Binder design notes: a minibinder against a DUF1643 domain-containing protein

The site on this target poses a problem of mixed chemistry. Acidic residues D47, E48 and E50 lie close to basic R16, with K85 on a nearby helix, while M17, V45, V78 and A79 offer greasy surface between the charges. A binder has to match each charge with its opposite and still bury enough nonpolar surface. The target is a DUF1643 domain-containing protein from Levilactobacillus, and the binder is an 81-residue minibinder that meets it mainly through helices 1 and 3. Everything here is computed: both the structures and the effects on binding came from a structure prediction model's scoring of the interface, and nothing was measured.

Target sequence: MIKSYPENYKVTDINRMNCRYSLEISAVDSDKEQDLIVLMENPSVGDEYEMDSTIQRLVDHVAKNYKKMIIVNVTPVVATSDLDKYIHEINEQKSKNVKVVKSIIDNASDEAELLVATGDLSNVKGSDELCKALQSSYVELMDMIGNTSLYDNMHVISLVGNENKKYGGHPLRKDTDCLDNLTDVTKVEHDAAWHLKEIKA

Starting binder sequence: SPITDAERRHLQRRVAFGRDELEELKALPAVTQSQLDQVQDGIDEIEKQVAEAKENRDDLDDAIHALGNLMDSLEEAARNQ

Predicted structure:
Amino acid sequence: MIKSYPENYKVTDINRMNCRYSLEISAVDSDKEQDLIVLMENPSVGDEYEMDSTIQRLVDHVAKNYKKMIIVNVTPVVATSDLDKYIHEINEQKSKNVKVVKSIIDNASDEAELLVATGDLSNVKGSDELCKALQSSYVELMDMIGNTSLYDNMHVISLVGNENKKYGGHPLRKDTDCLDNLTDVTKVEHDAAWHLKEIKA
Amino acid sequence: SPITDAERRHLQRRVAFGRDELEELKALPAVTQSQLDQVQDGIDEIEKQVAEAKENRDDLDDAIHALGNLMDSLEEAARNQ
Repeated sequence: MIKSYPENYKVTDINRMNCRYSLEISAVDSDKEQDLIVLMENPSVGDEYEMDSTIQRLVDHVAKNYKKMIIVNVTPVVATSDLDKYIHEINEQKSKNVKVVKSIIDNASDEAELLVATGDLSNVKGSDELCKALQSSYVELMDMIGNTSLYDNMHVISLVGNENKKYGGHPLRKDTDCLDNLTDVTKVEHDAAWHLKEIKA
Repeated sequence: SPITDAERRHLQRRVAFGRDELEELKALPAVTQSQLDQVQDGIDEIEKQVAEAKENRDDLDDAIHALGNLMDSLEEAARNQ
């Protein structure tokens, strides 16, 4: 389902022909001061002009709590079909994506927060090679993030994956309660793959 | 499956971003006019195919990626000279 953005949001992006590095959704007249960075797997069909179902759920349930919501991706590579065809591009874009996201973090509000919403990267639609490329991109990006203040303010909608390979769940869920009450998480200690675990209150 | 209006708009926006990238390539002295003409012709062909498409076509996505990769390669080569 495609919808226009509510008029109280201004939306901008950083794009190239094959890539979208960010989608920034800013509240026009908000009294909020904090930014949220949302990490997705790869760019969805929704863009700066119109929302898809994924963006709509984030706008409806999450964006209202922040000054800006800035969607970034494990890979910036855009595909309307099988991402598996573009593994070479995913690997080529890895370093540039890290640099762009770092710049976004450096320019974000003090005490900005991170929502990890990649979905289960251990079970990606496609080849094992694609899965490994996305996991490699994720680790490189999260290694950088772990050296920023975002590390102390990480959230997920829910944890997904098996007992030992937990990631942040994707925004498209049947149950919206998790979107209204995000879960605080941290990196599993000594886990080079950057699996996540819940921080118990 | 039939191409949706949203899918067509998405592809048209990717073409527009490609035209912006072509303008950036024109500023690189090492990129030849023949290379610029090749990129321009490719963008124009993809734009036409997107406008005419009736189905959601994987080969349109493939063509867009091939052209984007060509522009990336031209930029990299030009900056390394």

The starting design was the first parent sequence. Each trial was compared with the parent sequence of its moment, and an edit was carried forward only if it was predicted to bind better.

1. The first edit was D58->E, on helix 3 of the binder. It brought no real change in predicted binding, and D58 stayed. The aspartate had only grazed the target's S81 and K85, whereas E58 formed a salt bridge with K85. The longer acid probably reached the lysine more easily, but the new contact did not translate into a predicted gain.

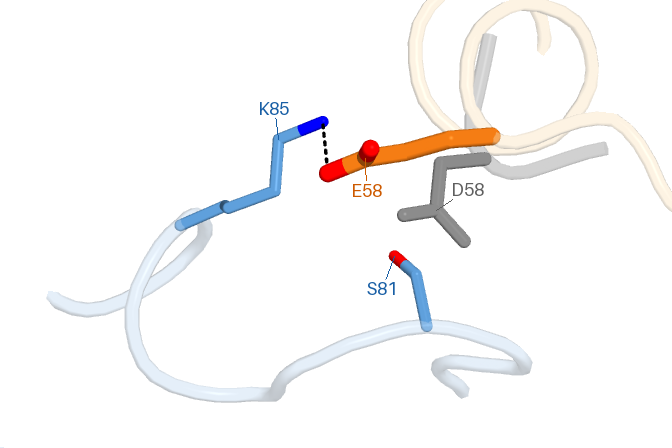
The edit D58->E beside target residues S81 and K85, with the old side chain in gray, the new one in orange and the target in blue. Throughout, dashed lines are the polar contacts of just the one model drawn; the discussion ignores those that don't recur across predictions.

2. The same position was then given a large aromatic, D58->W. Predicted binding was again about level, so the parent sequence was unchanged. W58 made a hydrogen bond to K85 through its own backbone, not its side chain. Elsewhere, the binder's R13 now packed on E50 and D61 on T80. Two very different side chains at 58 had now scored alike, which suggests a tolerant position.

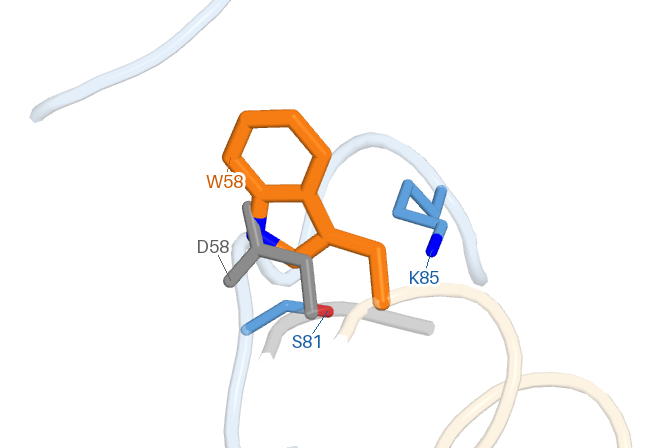
The edit D58->W beside target residues S81 and K85.

3. Two helix 3 edits came together: D61->N and L67->K. The pair is predicted to bind far worse, and neither was kept. In the parent sequence, D61 hydrogen-bonded to and packed against the target's Y86, while L67 packed on M17. The model gave no trustworthy placement for the variant, so its new contacts cannot be read. A charged lysine in place of a leucine that met a methionine is a plausible part of the trouble, but the trial cannot divide the blame.

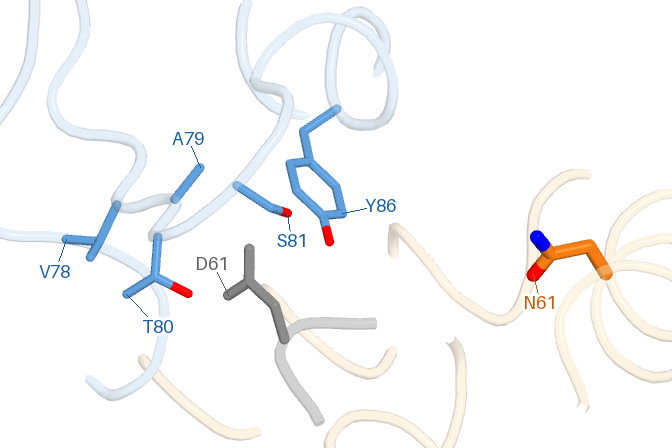
The edit D61->N, laid onto the earlier design's pose, near target residues V78, A79, T80, S81 and Y86.

4. The next edit was H65->R, also on helix 3. A predicted loss followed, and the histidine remained. H65 packed on the target's N18, Y86 and E89 and hydrogen-bonded to E89 and to the backbone of V78. R65 kept nearly all of this and even turned the E89 contact into a salt bridge. Around it, however, R14 no longer packed on V78 and D62 lost its hydrogen bond to Y86. The larger arginine may have disturbed its neighbors.

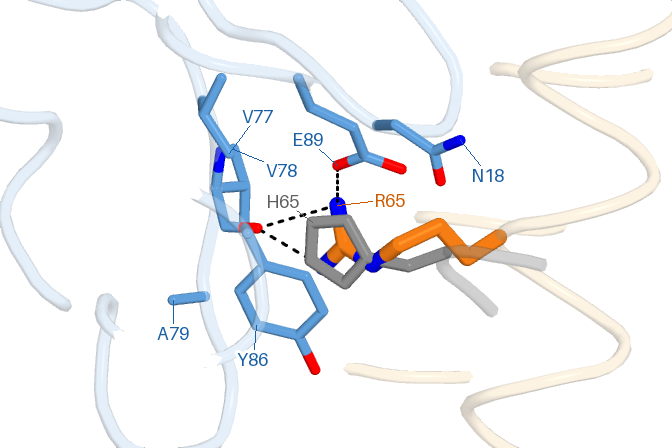
The edit H65->R among target residues N18, V77, V78, A79, Y86 and E89.

5. This trial paired R14->F on helix 1 with D61->H on helix 3. Binding is predicted to be far worse, and both edits were dropped. R14 had hydrogen-bonded to the backbone of the target's M17 and packed on V78, and D61 had held Y86. No reliable pose emerged for the double variant. Phenylalanine cannot replace the arginine's side-chain hydrogen bond, which may be one cause, though the edit at 61 is not separated from it.

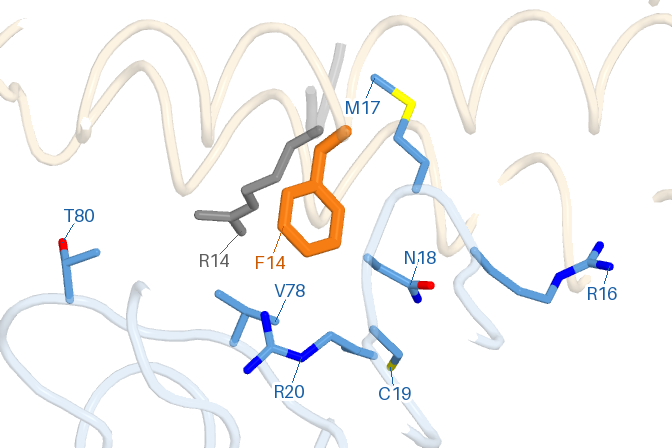
The edit R14->F near target residues R16, M17, N18, C19, R20, V78 and T80.

6. E24->Q on helix 1 was combined with L67->Y on helix 3. The outcome was a large predicted loss, and the parent sequence stood. E24 had formed a salt bridge with the target's R16, and neutral Q24 held no lasting contact. Y67 still packed on M17, as the leucine had. New contacts to V45 and D47 appeared through the binder's E7 and H10, while R14, F17 and E21 each lost packing. Losing a charge opposite R16 probably hurt, but the two edits cannot be untangled.

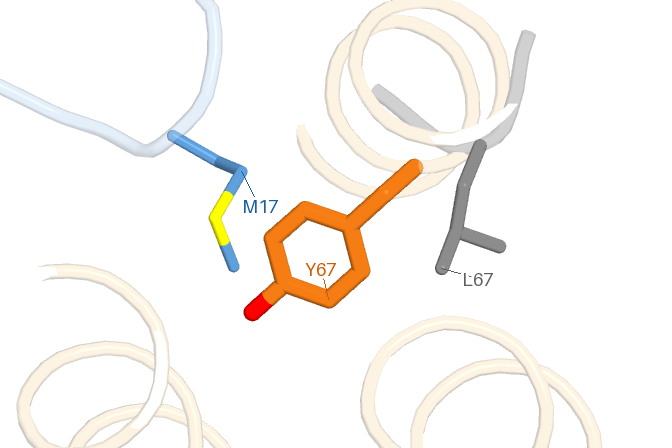
The edit L67->Y against target residue M17.

7. Here R13->Y on helix 1 came with L67->I on helix 3. Together they are predicted to bind worse, so neither went forward. R13 had packed on the target's D47 and Y49 and made salt bridges with D47 and E50. Y13 kept the packing but, being uncharged, could not keep the salt bridges. I67 packed on M17 much as L67 had. The lost charge pairing is the likelier cause, even though D72 of the binder gained a salt bridge with R16.

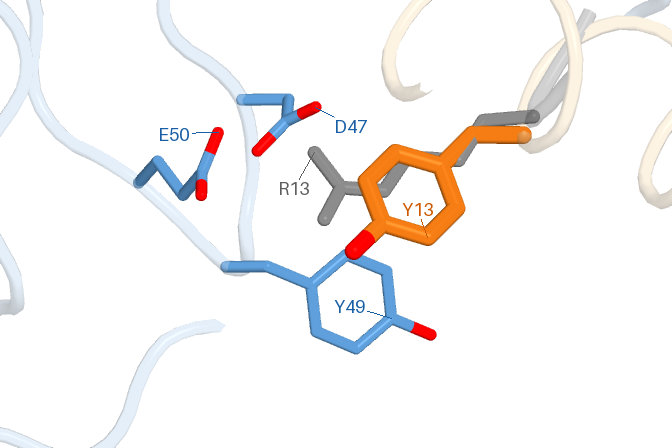
The edit R13->Y beside target residues D47, Y49 and E50.

8. A single helix 3 edit followed, M71->Y. It is predicted to weaken binding, and the methionine was retained. Both side chains packed on the target's M17, so the direct contact looks much the same. The differences lay elsewhere: E24 lost its salt bridge with R16 and D61 its hydrogen bond to Y86, against new contacts from D58 and D61 to S81, A79 and T80. The bulkier tyrosine may have shifted the surrounding fit.

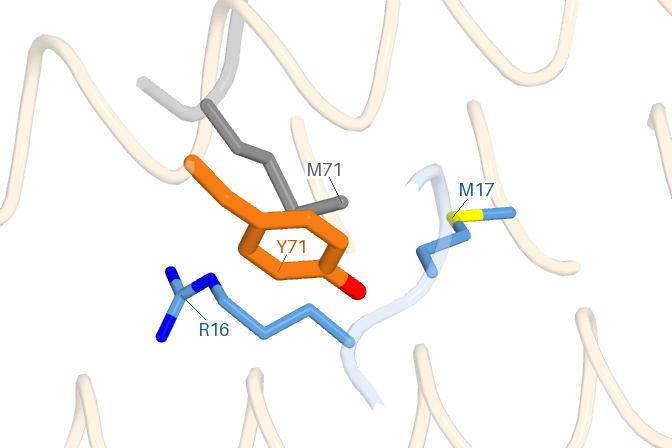
The edit M71->Y near target residues R16 and M17.

9. I64->Y, on the same helix, left predicted binding essentially where it was, and I64 stayed. The isoleucine had packed on the target's M17. Y64 did so too, and its backbone added a hydrogen bond to N18, which R14 now also reached. Either nonpolar bulk or an aromatic ring seems able to cover the methionine here.

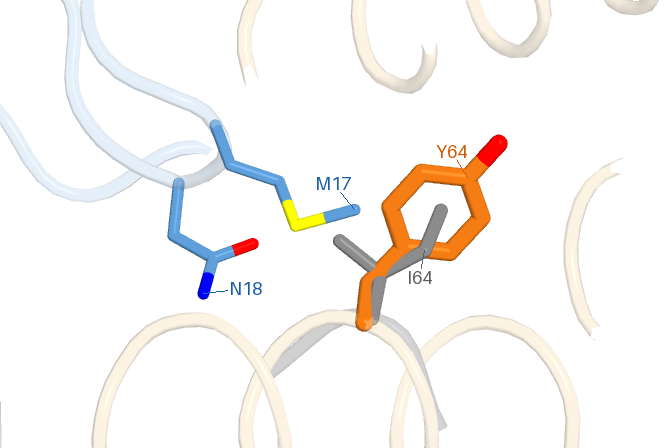
The edit I64->Y at target residues M17 and N18.

10. Two helix 1 edits were made at once, A6->Y and R13->N. The net result was near neutral, and the parent sequence did not change. A6 had no stable partner, while Y6 packed on the target's V45 and hydrogen-bonded to its backbone. N13 merely brushed D47, giving up the packing and salt bridges of R13. A gain at 6 may have offset a loss at 13, but that is an inference from contacts alone.

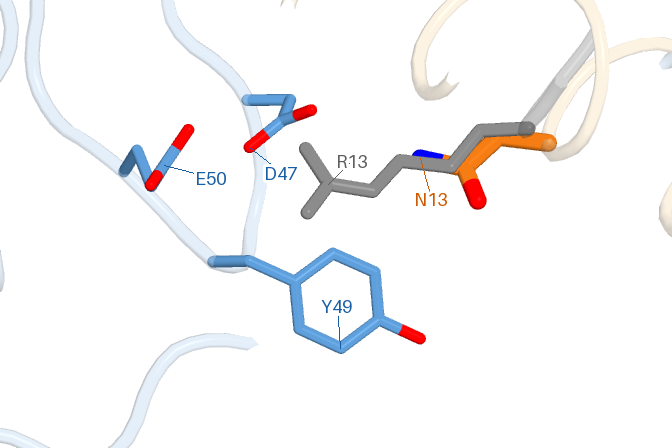
The edit R13->N beside target residues D47, Y49 and E50.

11. R14->A and G18->E were tried together on helix 1. The double variant is predicted to bind far worse, and the parent sequence held. R14 had its hydrogen bond to the backbone of M17 and its packing on V78, and G18 lay lightly against M17. The model offered no dependable pose. Alanine is too small to replace the arginine's contacts, yet the new glutamate could also have contributed.

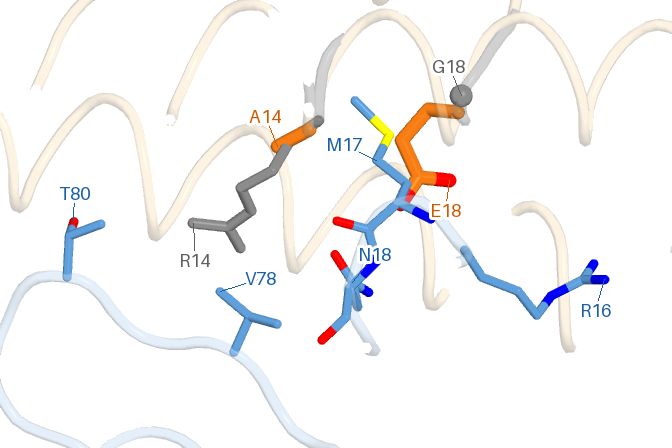
The edits R14->A and G18->E, laid onto the earlier design's pose, near target residues R16, M17, N18, V78 and T80.

12. R14->V on helix 1 was joined by I64->V on helix 3. Again a large loss was predicted, and neither edit survived. V14 packed on the target's M17 but no longer hydrogen-bonded to its backbone or packed on V78. V64 still met M17, and D72 gained a salt bridge with R16. The short, nonpolar side chain at 14 is the more obvious deficit, although 64 changed as well.

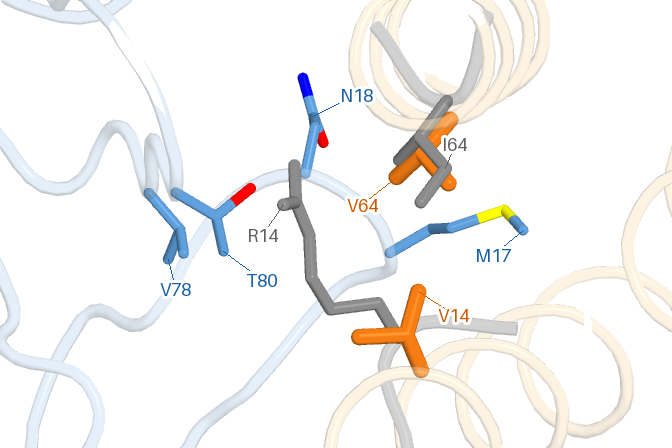
The edits R14->V and I64->V near target residues M17, N18, V78 and T80.

13. The edit F17->Y sat on helix 1. It is predicted to bind better, and Y17 entered the parent sequence. F17 had packed on the target's N15 and R16. Y17 kept N15, exchanged R16 for E48, and hydrogen-bonded to E48. The added hydroxyl gives the ring a polar group that suits an acidic neighbor, which probably explains the gain.

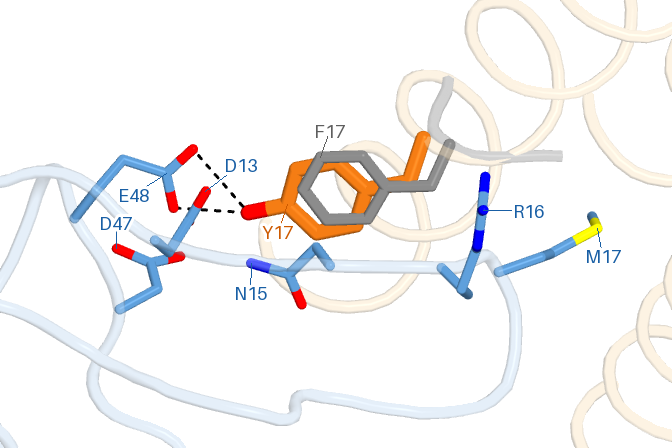
The edit F17->Y among target residues D13, N15, R16, M17, D47 and E48.

14. With Y17 in place, R14->K on helix 1 and D61->S on helix 3 were combined. The pair is predicted to bind worse and was not adopted. In the new parent sequence, R14 hydrogen-bonded to N15 and to the backbones of R16 and M17, and packed on V78. K14 only packed on M17. S61 kept hydrogen bonds to T80 and Y86 but lost those to S81 and the T80 backbone. Both positions gave up contacts, so the cause is shared or unknown.

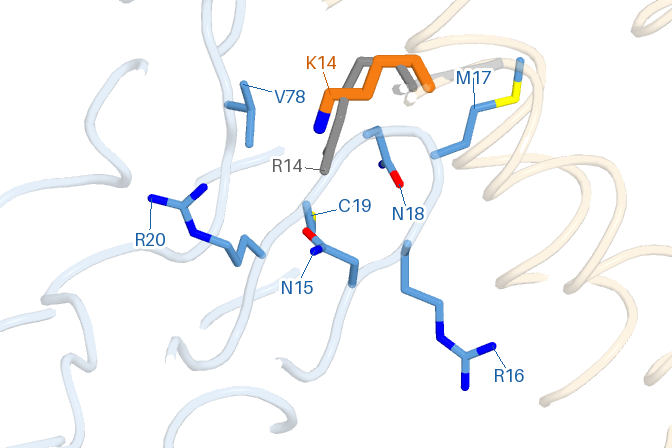
The edit R14->K, from the trial that also changed D61, near target residues N15, R16, M17, N18, C19, R20 and V78.

15. R14->K was then tested alone. It too gave a predicted loss, so R14 stayed. K14 made only slight contact with M17 and V78, without the arginine's hydrogen bonds, and H10 no longer packed on T80. Both side chains are positive, so charge alone does not seem to be what this position needs. Arginine's greater capacity for hydrogen bonding is a likely reason.

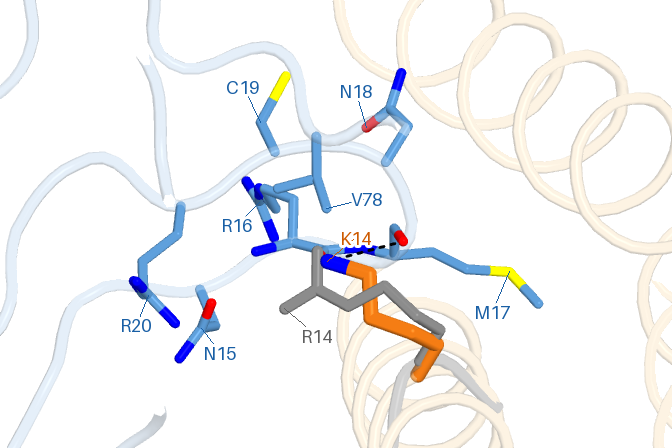
The single edit R14->K near target residues N15, R16, M17, N18, C19, R20 and V78.

16. I43->L on helix 2 was paired with D61->E on helix 3. The pair yielded a predicted gain, and both edits were carried forward. I43 had no steady contact, whereas L43 packed on the target's M17. E61 gave up D61's contacts with Y86 and S81 but kept its hydrogen bonds to T80, side chain and backbone, and packed on A79. More nonpolar cover over M17 may have helped, but the trial does not show which edit mattered.

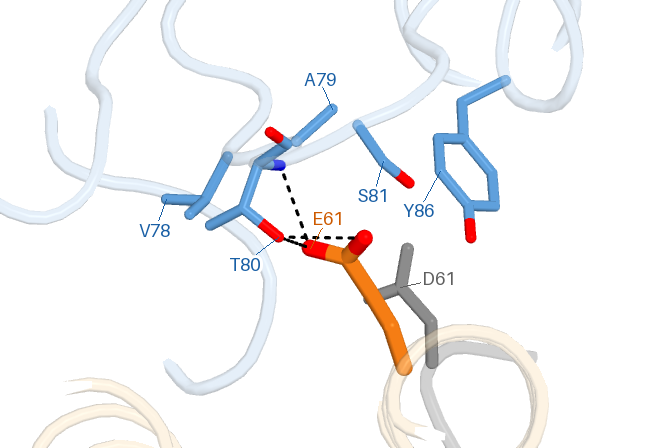
The edit D61->E near target residues V78, A79, T80, S81 and Y86.

The overall best is therefore the starting design with F17->Y, I43->L and D61->E. It is predicted to bind far better than the start, with a confidently modelled interface.

Final binder sequence: SPITDAERRHLQRRVAYGRDELEELKALPAVTQSQLDQVQDGLDEIEKQVAEAKENRDDLEDAIHALGNLMDSLEEAARNQ

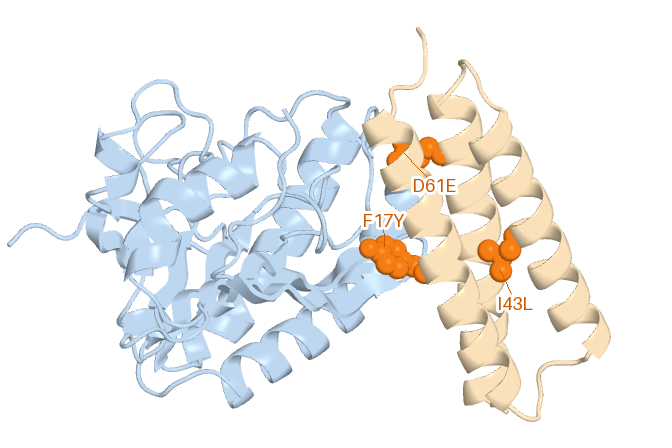
The whole final complex, with the target in pale blue, the binder in pale orange and the side chains that differ from the start as orange spheres.

What the predictions favor is a binder that pairs charges around a greasy center. On helix 1, position 14 most clearly wants arginine: lysine alone was worse, and F, A and V all fell far behind, though each of those came with a second edit. Position 17 favors tyrosine, an aromatic with a polar group for E48. Arginine at 13 suits D47 and E50, but its loss was never tested alone, and one pair without it broke even. An acid at 24 suits R16, with the same caution.

On helix 3, M17 wants nonpolar cover. Methionine at 71 beat tyrosine, position 64 accepted isoleucine or tyrosine, and leucine at 67 is the safe choice, since every pair that replaced it lost. Histidine at 65 outdid arginine. Position 61 seems to want an acid that reaches T80, while N, H and S appeared only in losing pairs. Position 58 is permissive. The things to avoid are a lysine facing M17, the loss of charges opposite D47, E50 or R16, and any replacement of R14. A new contact by itself is weak evidence, since several variants gained one without any predicted improvement.